Designing a minibinder against LptE

A loop leucine, flanked by a valine on one side and polar residues on the other, marked the middle of the chosen site on LptE, the LPS-assembly lipoprotein of Bacterioplanes sanyensis. The binder was a helical protein of 65 residues. All the structures and outcomes described here were predicted by a model, and none was measured in an experiment.

Target sequence: MLLASLMLSGCGWQLRGSTDLSAAMQVMHLHSQASERFNQHLRLQLQYSGVLLTQRADDAPVQLWISAADIERRELSVGSDGQVSEYELNARLQARLQRQQSDSDVLYEIEARRIFANDINNVTGTQNTERAQREALQQELANQLMRRLQFTQLEAP

Starting binder: DNEDEEEKILLIEALITKLIILAKYIIEAIEDGDEDNEEYLESLIQQFIQTARQLIKTIKELANQ

Co-folded model of the target and the binder:
């Protein structure tokens, strides 16, 4: 009974938007210097796409290397009183796809932006908003990397 | 056509590799015996079953060409 339930659930996953990646990407090992939040989002999306993320690098023919995300906050606008009214968060991340049977790596540059208001009368609320935007940027960077992987054509071995 | 057939053969090879690795990880999880990894083991078994279904589907598609 339990096995039958699992088999039925498996069909639902395929129908709900599994996105096909190249056959070469079915088994990968992740080398990430990115945040736990980014890695959690990326792993979940890779697993939804049917990718096996191996426990050991030697198990996988494809290695995915991911840099730490560089998130910079800058003042976007200033009010008439001379105080910052909006901040921009600009996030950047680099990734490299390395194949065992290829003599060249695929390089990805990912960038994402979020803007949030500065409420000088509510510092705690502004800090909470920034934290949420930084977390949303992690998810957006992972989503963009997934799209880049989906559009990547890998040569047959 | 050759390109579609070759792509399916490559996918079959990748899925077989995936099943072998999943089986290894399932055995390792069982031998570990840690009750805290029950959700992990269930996830590996689901991935194994899903991968097996995909392999069978791909083989059937190749045989129909």
């Amino acid at each position: 009974m339990l096995l039958a339930s699992l088999m039925l659930s498996g069909c639902g996953w395929q129908l709900r938007g599994s996105t096909d990646l190249s056959a070469a990407m079915q088994v990968m090992h992740l080398h990430s210097q990115a945040s736990e939040r980014f890695n959690q989002h990326l792993r979940l999306q890779l697993q939804y796409s049917g990718v096996l993320l191996t426990q050991r690098a030697d198990d996988a023919p494809v290695q995915l290397w991911i840099s730490a995300a560089d998130i910079e906050r800058r003042e976007l606008s200033v009010g008439s009183d001379g105080q910052v009214s909006e901040y921009e968060l600009n996030a950047r991340l680099q990734a490299r796809l390395q194949r065992q049977q290829s003599d060249s790596d695929v390089l990805y540059e990912i960038e994402a932006r979020r803007i949030f208001a500065n409420d000088i009368n509510n510092v705690t609320g502004t800090q909470n908003t920034e934290r949420a935007q930084r977390e949303a940027l992690q998810q957006e960077l992972a989503n963009q990397l997934m799209r880049r992987l989906q559009f990547t054509q890998l040569e047959a071995p | 056509d050759n390109e579609d057939e070759e792509e399916k053969i490559l996918l079959i090879e990748a899925l077989i590799t995936k099943l072998i690795i999943l089986a290894k990880y399932i055995i390792e999880a069982i031998e570990d015996g840690d009750e805290d990894n029950e959700e992990y083991l269930e996830s590996l078994i689901q991935q194994f079953i899903q991968t097996a279904r995909q392999l069978i589907k791909t083989i059937k598609e190749l045989a129909n060409q």

The binder's first helix lay across the target's loops. Its middle covered that leucine, L52, and the neighboring V27. Its earlier turns met target A23, Q26 and A156, while its later turns reached target Q55, R56 and D59. Each candidate carried one or more swaps and was compared with the baseline, the best design up to that point.

1. The swap I21->V shortened a binder side chain that rested against target V27 and L52. Predicted affinity rose, and the candidate became the baseline. The valine kept its contact with L52 but no longer reached V27. A lost contact does not explain a gain, though the smaller branched group may have let the helix settle more comfortably.

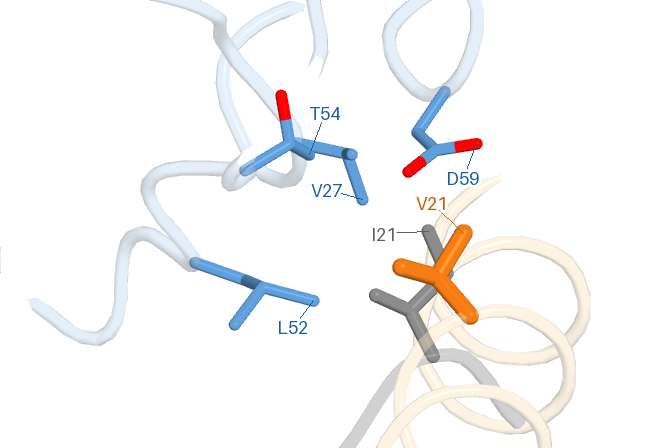
The I21->V swap beside target V27, L52, T54 and D59, with the old side chain in gray, the new one in orange and target residues in blue. Throughout, dashed lines are the polar contacts of just the one model drawn; some don't hold up in repeat predictions, and the text doesn't count them.

2. This candidate combined L10->A, T17->L and Q54->L. Binder L10 had leaned on target A156, T17 had only grazed target V27, and Q54, in the second helix, had no lasting target contact. Predicted affinity increased, and all three swaps passed into the baseline. A10 still met A156 and L54 stayed clear of the target, while L17 now lay against target V27 and P61. This added nonpolar contact was a plausible source of the gain, although the swaps were not tested separately.

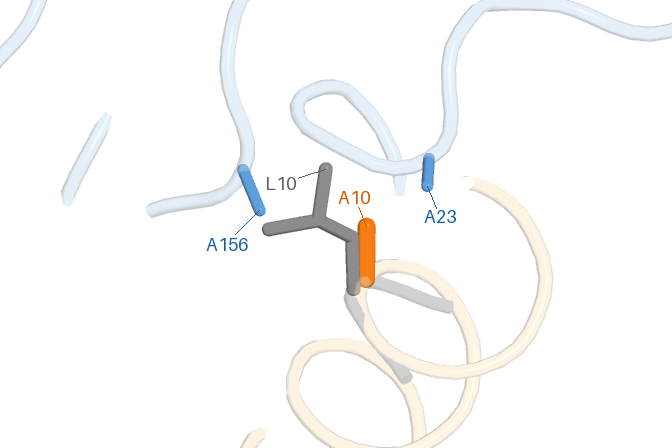
The L10->A swap near target A23 and A156, with the old binder overlaid on the new pose.

3. A29->V enlarged a residue in the binder's first helix that made no regular contact with LptE. The swap was predicted to be harmless but brought no gain, so the baseline stood. The valine did not engage the target either.

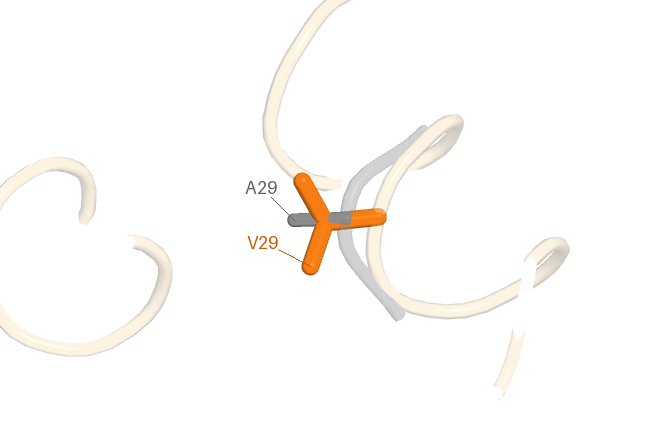
The A29->V swap, with no target residue near enough to show.

4. D4->N, A10->M and K18->Q were made together. Binder D4 was off the interface, and A10 touched target A156. In the baseline, K18 lay along target V27 and L52 and hydrogen-bonded to Q26 and the backbone of G50. Predicted affinity fell sharply, and the candidate was dropped. No reliable bound arrangement emerged. Glutamine is shorter than lysine and uncharged, so it may have failed to make the same bonds, but the bulkier methionine could also have contributed.

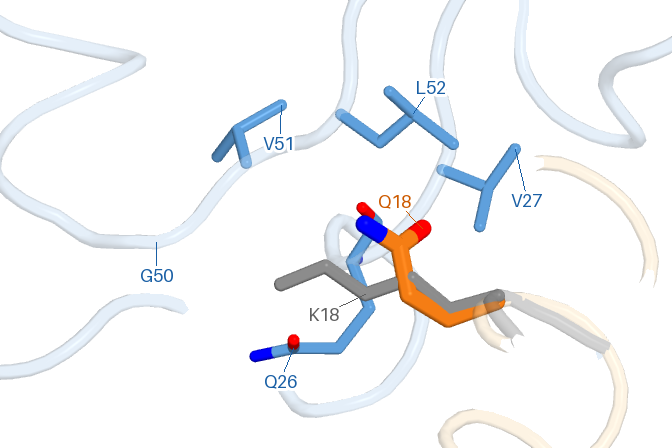
The K18->Q swap overlaid on the baseline pose, among target Q26, V27, G50, V51 and L52.

5. The swaps K8->L, I20->K and L54->Q involved binder residues with no persistent target contact. Predicted affinity was essentially unchanged, and the baseline was kept. The new residues also stayed off the interface. Since glutamine returned to position 54 without apparent cost, the gain in candidate 2 probably owed more to position 10 or 17.

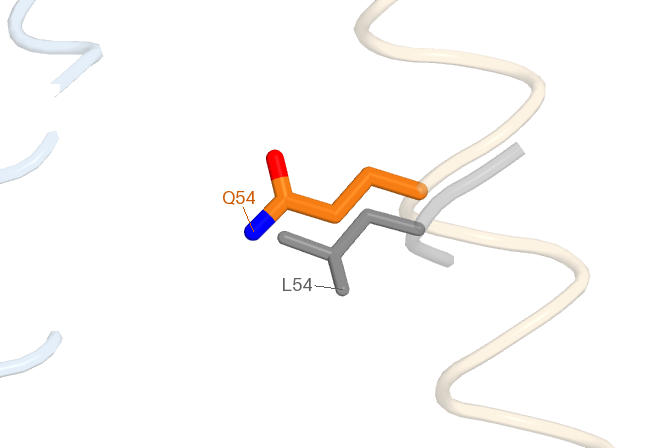
The L54->Q swap, with no target residue within drawing distance.

6. L11->Q put a polar amide in place of a binder leucine that nestled against target A23 and Q26. The swap was predicted to be harmful and was not retained. The glutamine merely brushed A23 and lost the contact with Q26. Leucine probably suited this spot because it could cover the alanine methyl group and the carbon stem of the target glutamine.

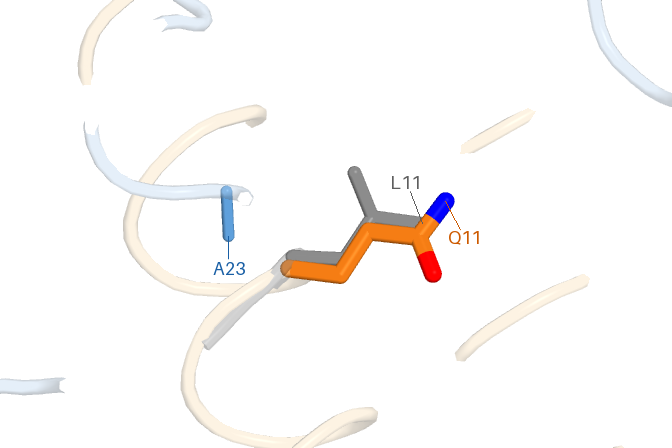
The L11->Q swap near target A23, with the old binder overlaid on the new pose.

7. N37->Q lengthened a side chain in the binder's second helix that did not engage LptE. Predicted affinity held level, leaving the baseline in place. The longer amide still found no partner on the target.

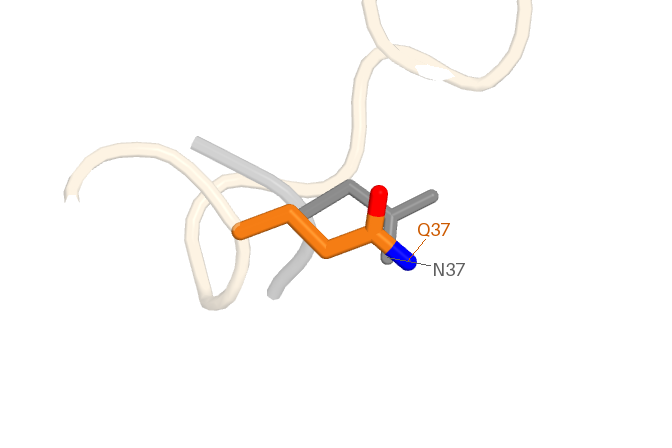
The N37->Q swap, with no target residue close enough to draw.

8. Here D4->E and R53->K, both at binder positions off the interface, accompanied L11->Q, which replaced the leucine against target A23 and Q26. Predicted affinity decreased, and the candidate was set aside. Q11 made only glancing contact with target T19 and A23, and the other new residues made no lasting contact. Because L11->Q had been unfavorable alone, it was the likeliest cause.

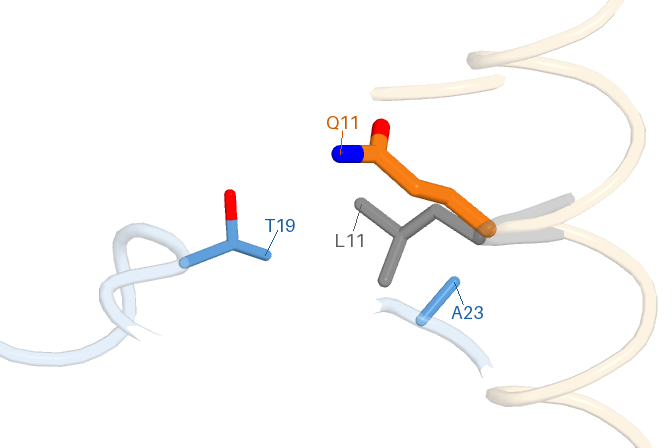
The L11->Q swap beside target T19 and A23, with the old binder overlaid on the new pose.

9. This candidate carried E7->D, V21->T and Q47->R. Binder E7 had no steady partner on the target, V21 sat against target L52, and Q47 just reached the same leucine. Predicted affinity fell, so the baseline remained. D7 stayed off the interface, T21 still met L52, and R47 gained a hydrogen bond to the backbone of target V51. Threonine resembles valine in shape, but placing its hydroxyl against a leucine may have cost more than the new bond returned. The combination left that uncertain.

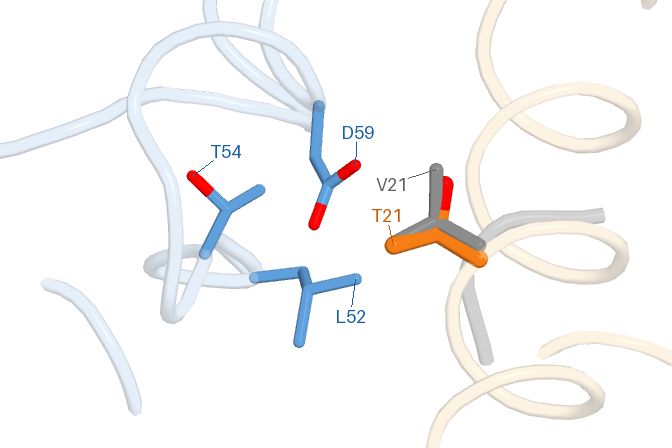
The V21->T swap near target L52, T54 and D59.

10. E7->D was next paired with A10->I and E28->Q. Binder E7 lay outside the interface, A10 touched target A156, and E28 formed a salt bridge with target R56. The set was predicted to be harmful and was discarded. I10 still contacted A156 and D7 remained unengaged, but Q28 only skimmed target Q55. The lost salt bridge offered the simplest explanation, especially as binder K24 held a positive charge near R56. Neither the larger isoleucine nor E7->D, shared with the previous candidate, could be ruled out.

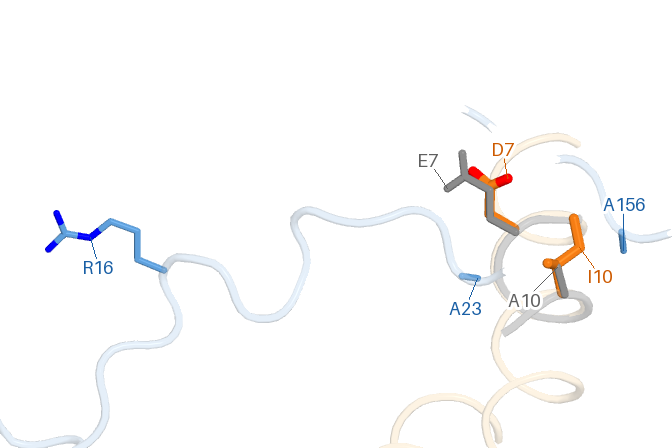
The A10->I and E7->D swaps near target R16, A23 and A156.

11. E3->P, L17->H and Y25->F came together. Binder E3 had no regular target contact, and L17 covered target V27 and P61. Y25 lay against target T54, Q55 and D59, hydrogen-bonding to D59 and the backbone of Q55. Predicted affinity fell steeply, and the swaps were rejected. The model could not place the binder with confidence. Phenylalanine lacks the hydroxyl that tyrosine uses for hydrogen bonding, histidine brought polarity to a nonpolar patch, and proline can disturb a helix. Any of these might have contributed.

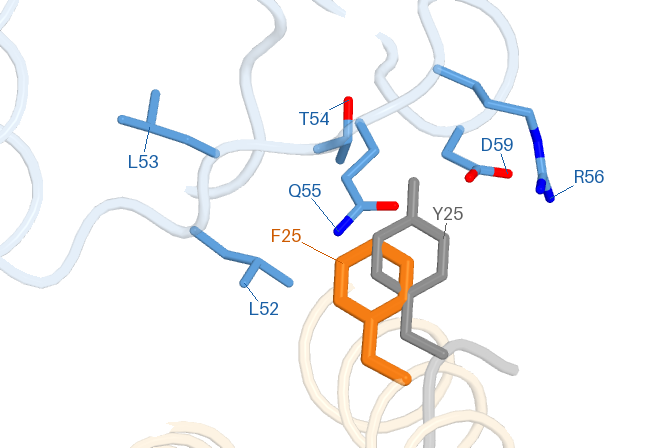
The Y25->F swap beside target L52, T54, Q55, R56 and D59.

12. N64->A trimmed a residue near the binder's C-terminus that had no stable contact with LptE. The swap was predicted to be harmless, though no improvement, and was not adopted. The modelled binder shifted on the target, but A64 stayed off the interface, so its contacts did not explain the movement.

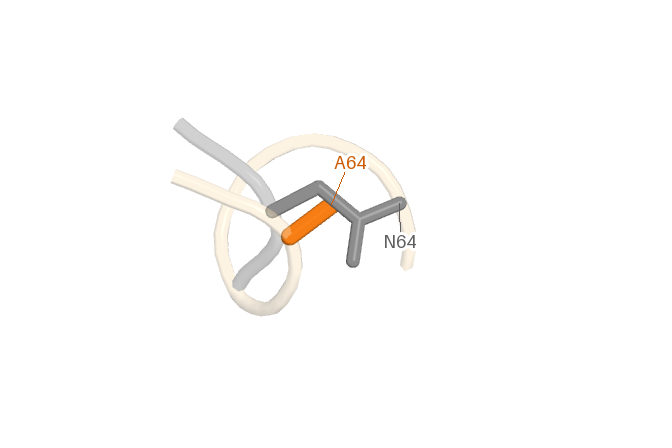
The N64->A swap, with no target residue near enough to appear.

13. A63->M placed a longer nonpolar side chain at the adjacent binder position, also without a target partner. Predicted affinity stayed about the same, as did the baseline. The methionine formed no lasting contact, suggesting that this end of the second helix had little part in recognition.

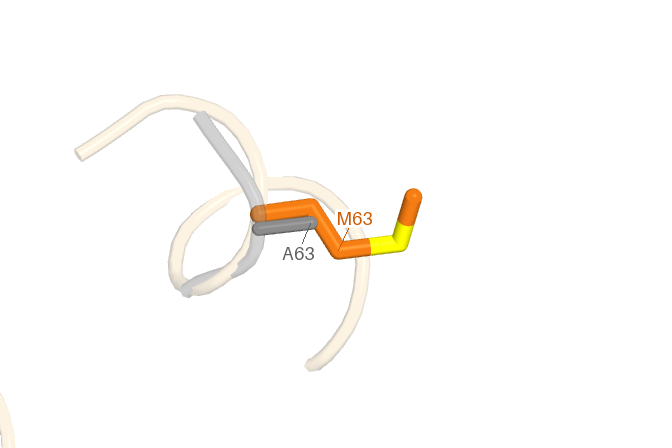
The A63->M swap, with no target residue in drawing range.

14. The candidate combined L17->Y, Q47->S and E61->V. Binder L17 rested on target V27 and P61, Q47 lightly touched target L52, and E61 was off the interface. Predicted affinity neither rose nor fell appreciably, and the baseline was retained. Y17 kept V27 and exchanged P61 for target D59, hydrogen-bonding to its backbone, while S47 and V61 made no steady contact. Position 17 apparently had room for an aromatic ring, whose new interactions may have offset what was lost.

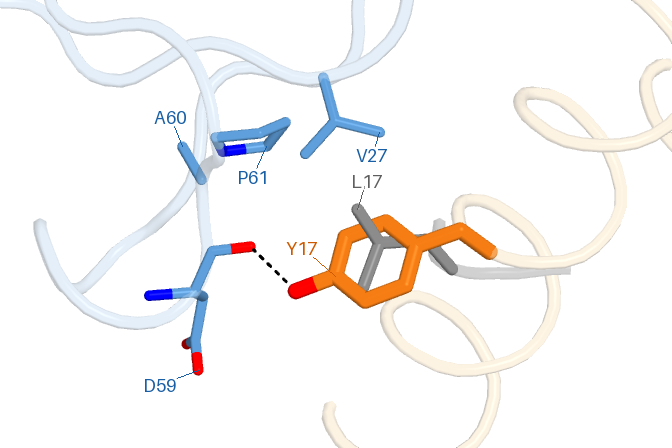
The L17->Y swap among target V27, D59, A60 and P61.

15. K8->W, K18->L and Y25->W altered one free binder position and two at the interface. K18 had bonded to target Q26 and G50 while lying on V27 and L52, and Y25 had bonded to target Q55 and D59. Predicted affinity decreased greatly, and the candidate went no further. No dependable pose was found. Leucine cannot make lysine's side-chain hydrogen bonds, and tryptophan is larger than tyrosine, with its donor in a different place. Either mismatch could have undone the interface.

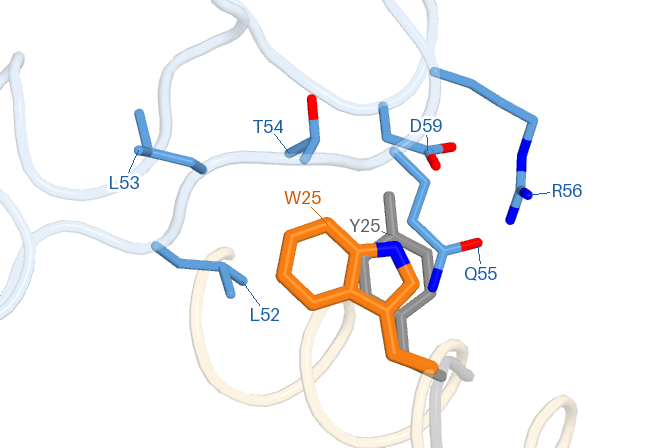
The Y25->W swap overlaid on the baseline pose, near target L52, T54, Q55, R56 and D59.

16. K18->R, made alone, preserved the positive charge of the binder lysine that bridged target Q26 and G50 across V27 and L52. The swap was predicted to be severely harmful, and lysine was kept. The arginine still lay on V27 and L52 and bonded to the backbones of Q26 and G50, but the binder moved on the target. Such similar contacts did not account for so large a loss. Perhaps the broad guanidinium group could be accommodated only by displacing the helix.

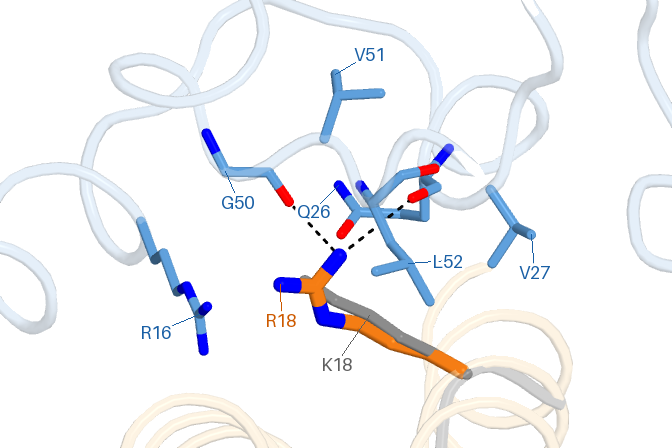
The K18->R swap among target Q26, V27, G50, V51 and L52, with the old binder overlaid on the new pose.

17. L17->V, V21->S and L22->R all fell in the binder's nonpolar center, where L17 met target V27 and P61, and both V21 and L22 met target L52. Predicted affinity fell a long way, and none of the swaps was kept. The bound position could not be predicted reliably. Shortening one side chain and making the others polar or charged probably stripped the nonpolar cover from V27 and L52, though the share of each swap was unknown.

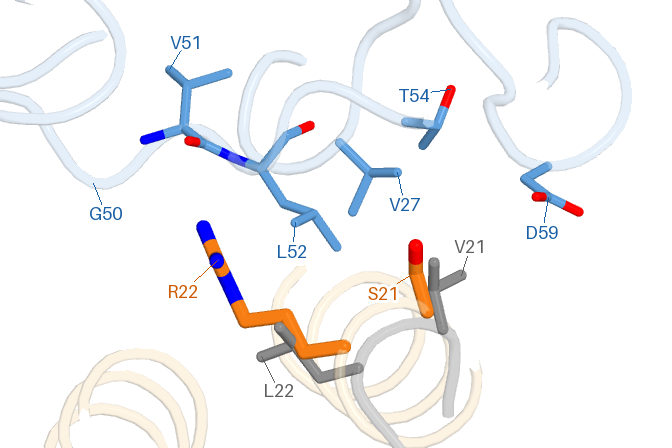
The V21->S and L22->R swaps overlaid on the baseline pose, near target V27, V51, L52 and T54.

18. K8->Q was combined with L11->T and Y25->F. Binder K8 had no settled target contact, L11 lay against target A23 and Q26, and Y25 hydrogen-bonded to target Q55 and D59. Predicted affinity decreased drastically, and the baseline stood. The model gave no trustworthy arrangement of the complex. As in candidate 11, removal of the tyrosine hydroxyl coincided with a large loss, but a polar residue at position 11 had also been unfavorable before, so both were suspects.

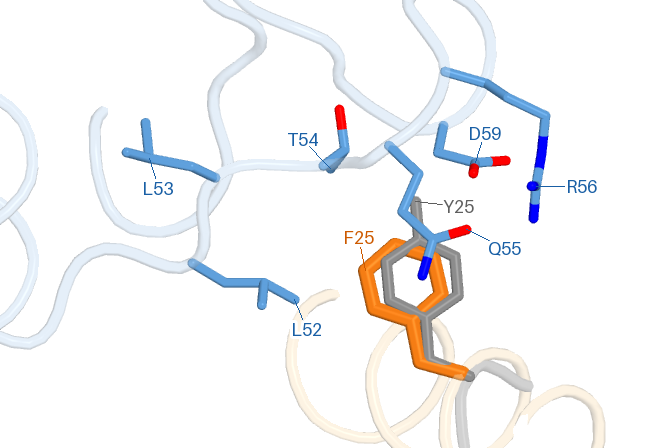
The Y25->F swap overlaid on the baseline pose, near target L52, T54, Q55, R56 and D59.

The best design overall was candidate 2, which carried L10->A, T17->L, I21->V and Q54->L. Its predicted affinity was far higher than that of the starting binder, and its interface was modelled with confidence.

Final binder: DNEDEEEKIALIEALILKLIVLAKYIIEAIEDGDEDNEEYLESLIQQFIQTARLLIKTIKELANQ

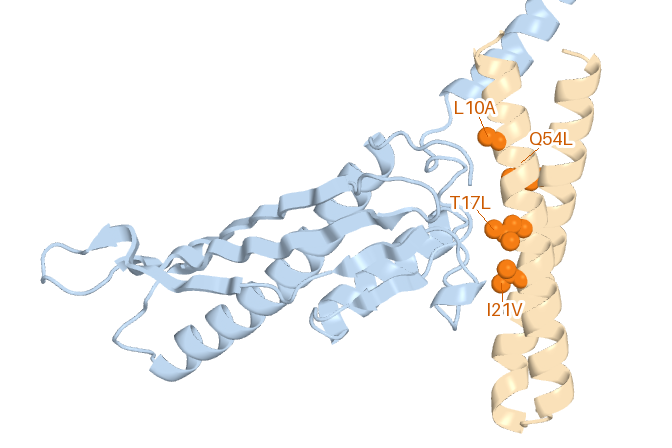
The whole final complex, with the target in pale blue, the binder in pale orange and the side chains that differ from the start as orange spheres.

The predictions favored a helix with a nonpolar face over target V27, L52 and P61. On the binder, this meant leucine at position 17, where tyrosine also seemed acceptable, valine in preference to isoleucine at 21, and leucine at 22. Further along the face, L11, A14 and L15 covered the target's A23 and Q26 region, and a small alanine at 10 sufficed against target A156.

Among the polar residues, the predictions favored lysine specifically at binder position 18, reaching target Q26 and the G50 backbone, since even arginine was a poor substitute. They also favored Y25 against target Q55 and D59, and an acidic residue at 28 opposite target R56, although those positions were changed only in combination. The salt bridge from binder K24 to target D59 and the hydrogen bond from binder Y40 to target Q55 were present throughout the starting and final designs but went untested.

The changes to avoid, on these predictions, were polar residues at binder position 11 and probably at 21 and 22, replacement of K18 or Y25, and loss of the charge at 28. Swaps confined to positions off the interface, such as 29, 37, 63 and 64, made little predicted difference.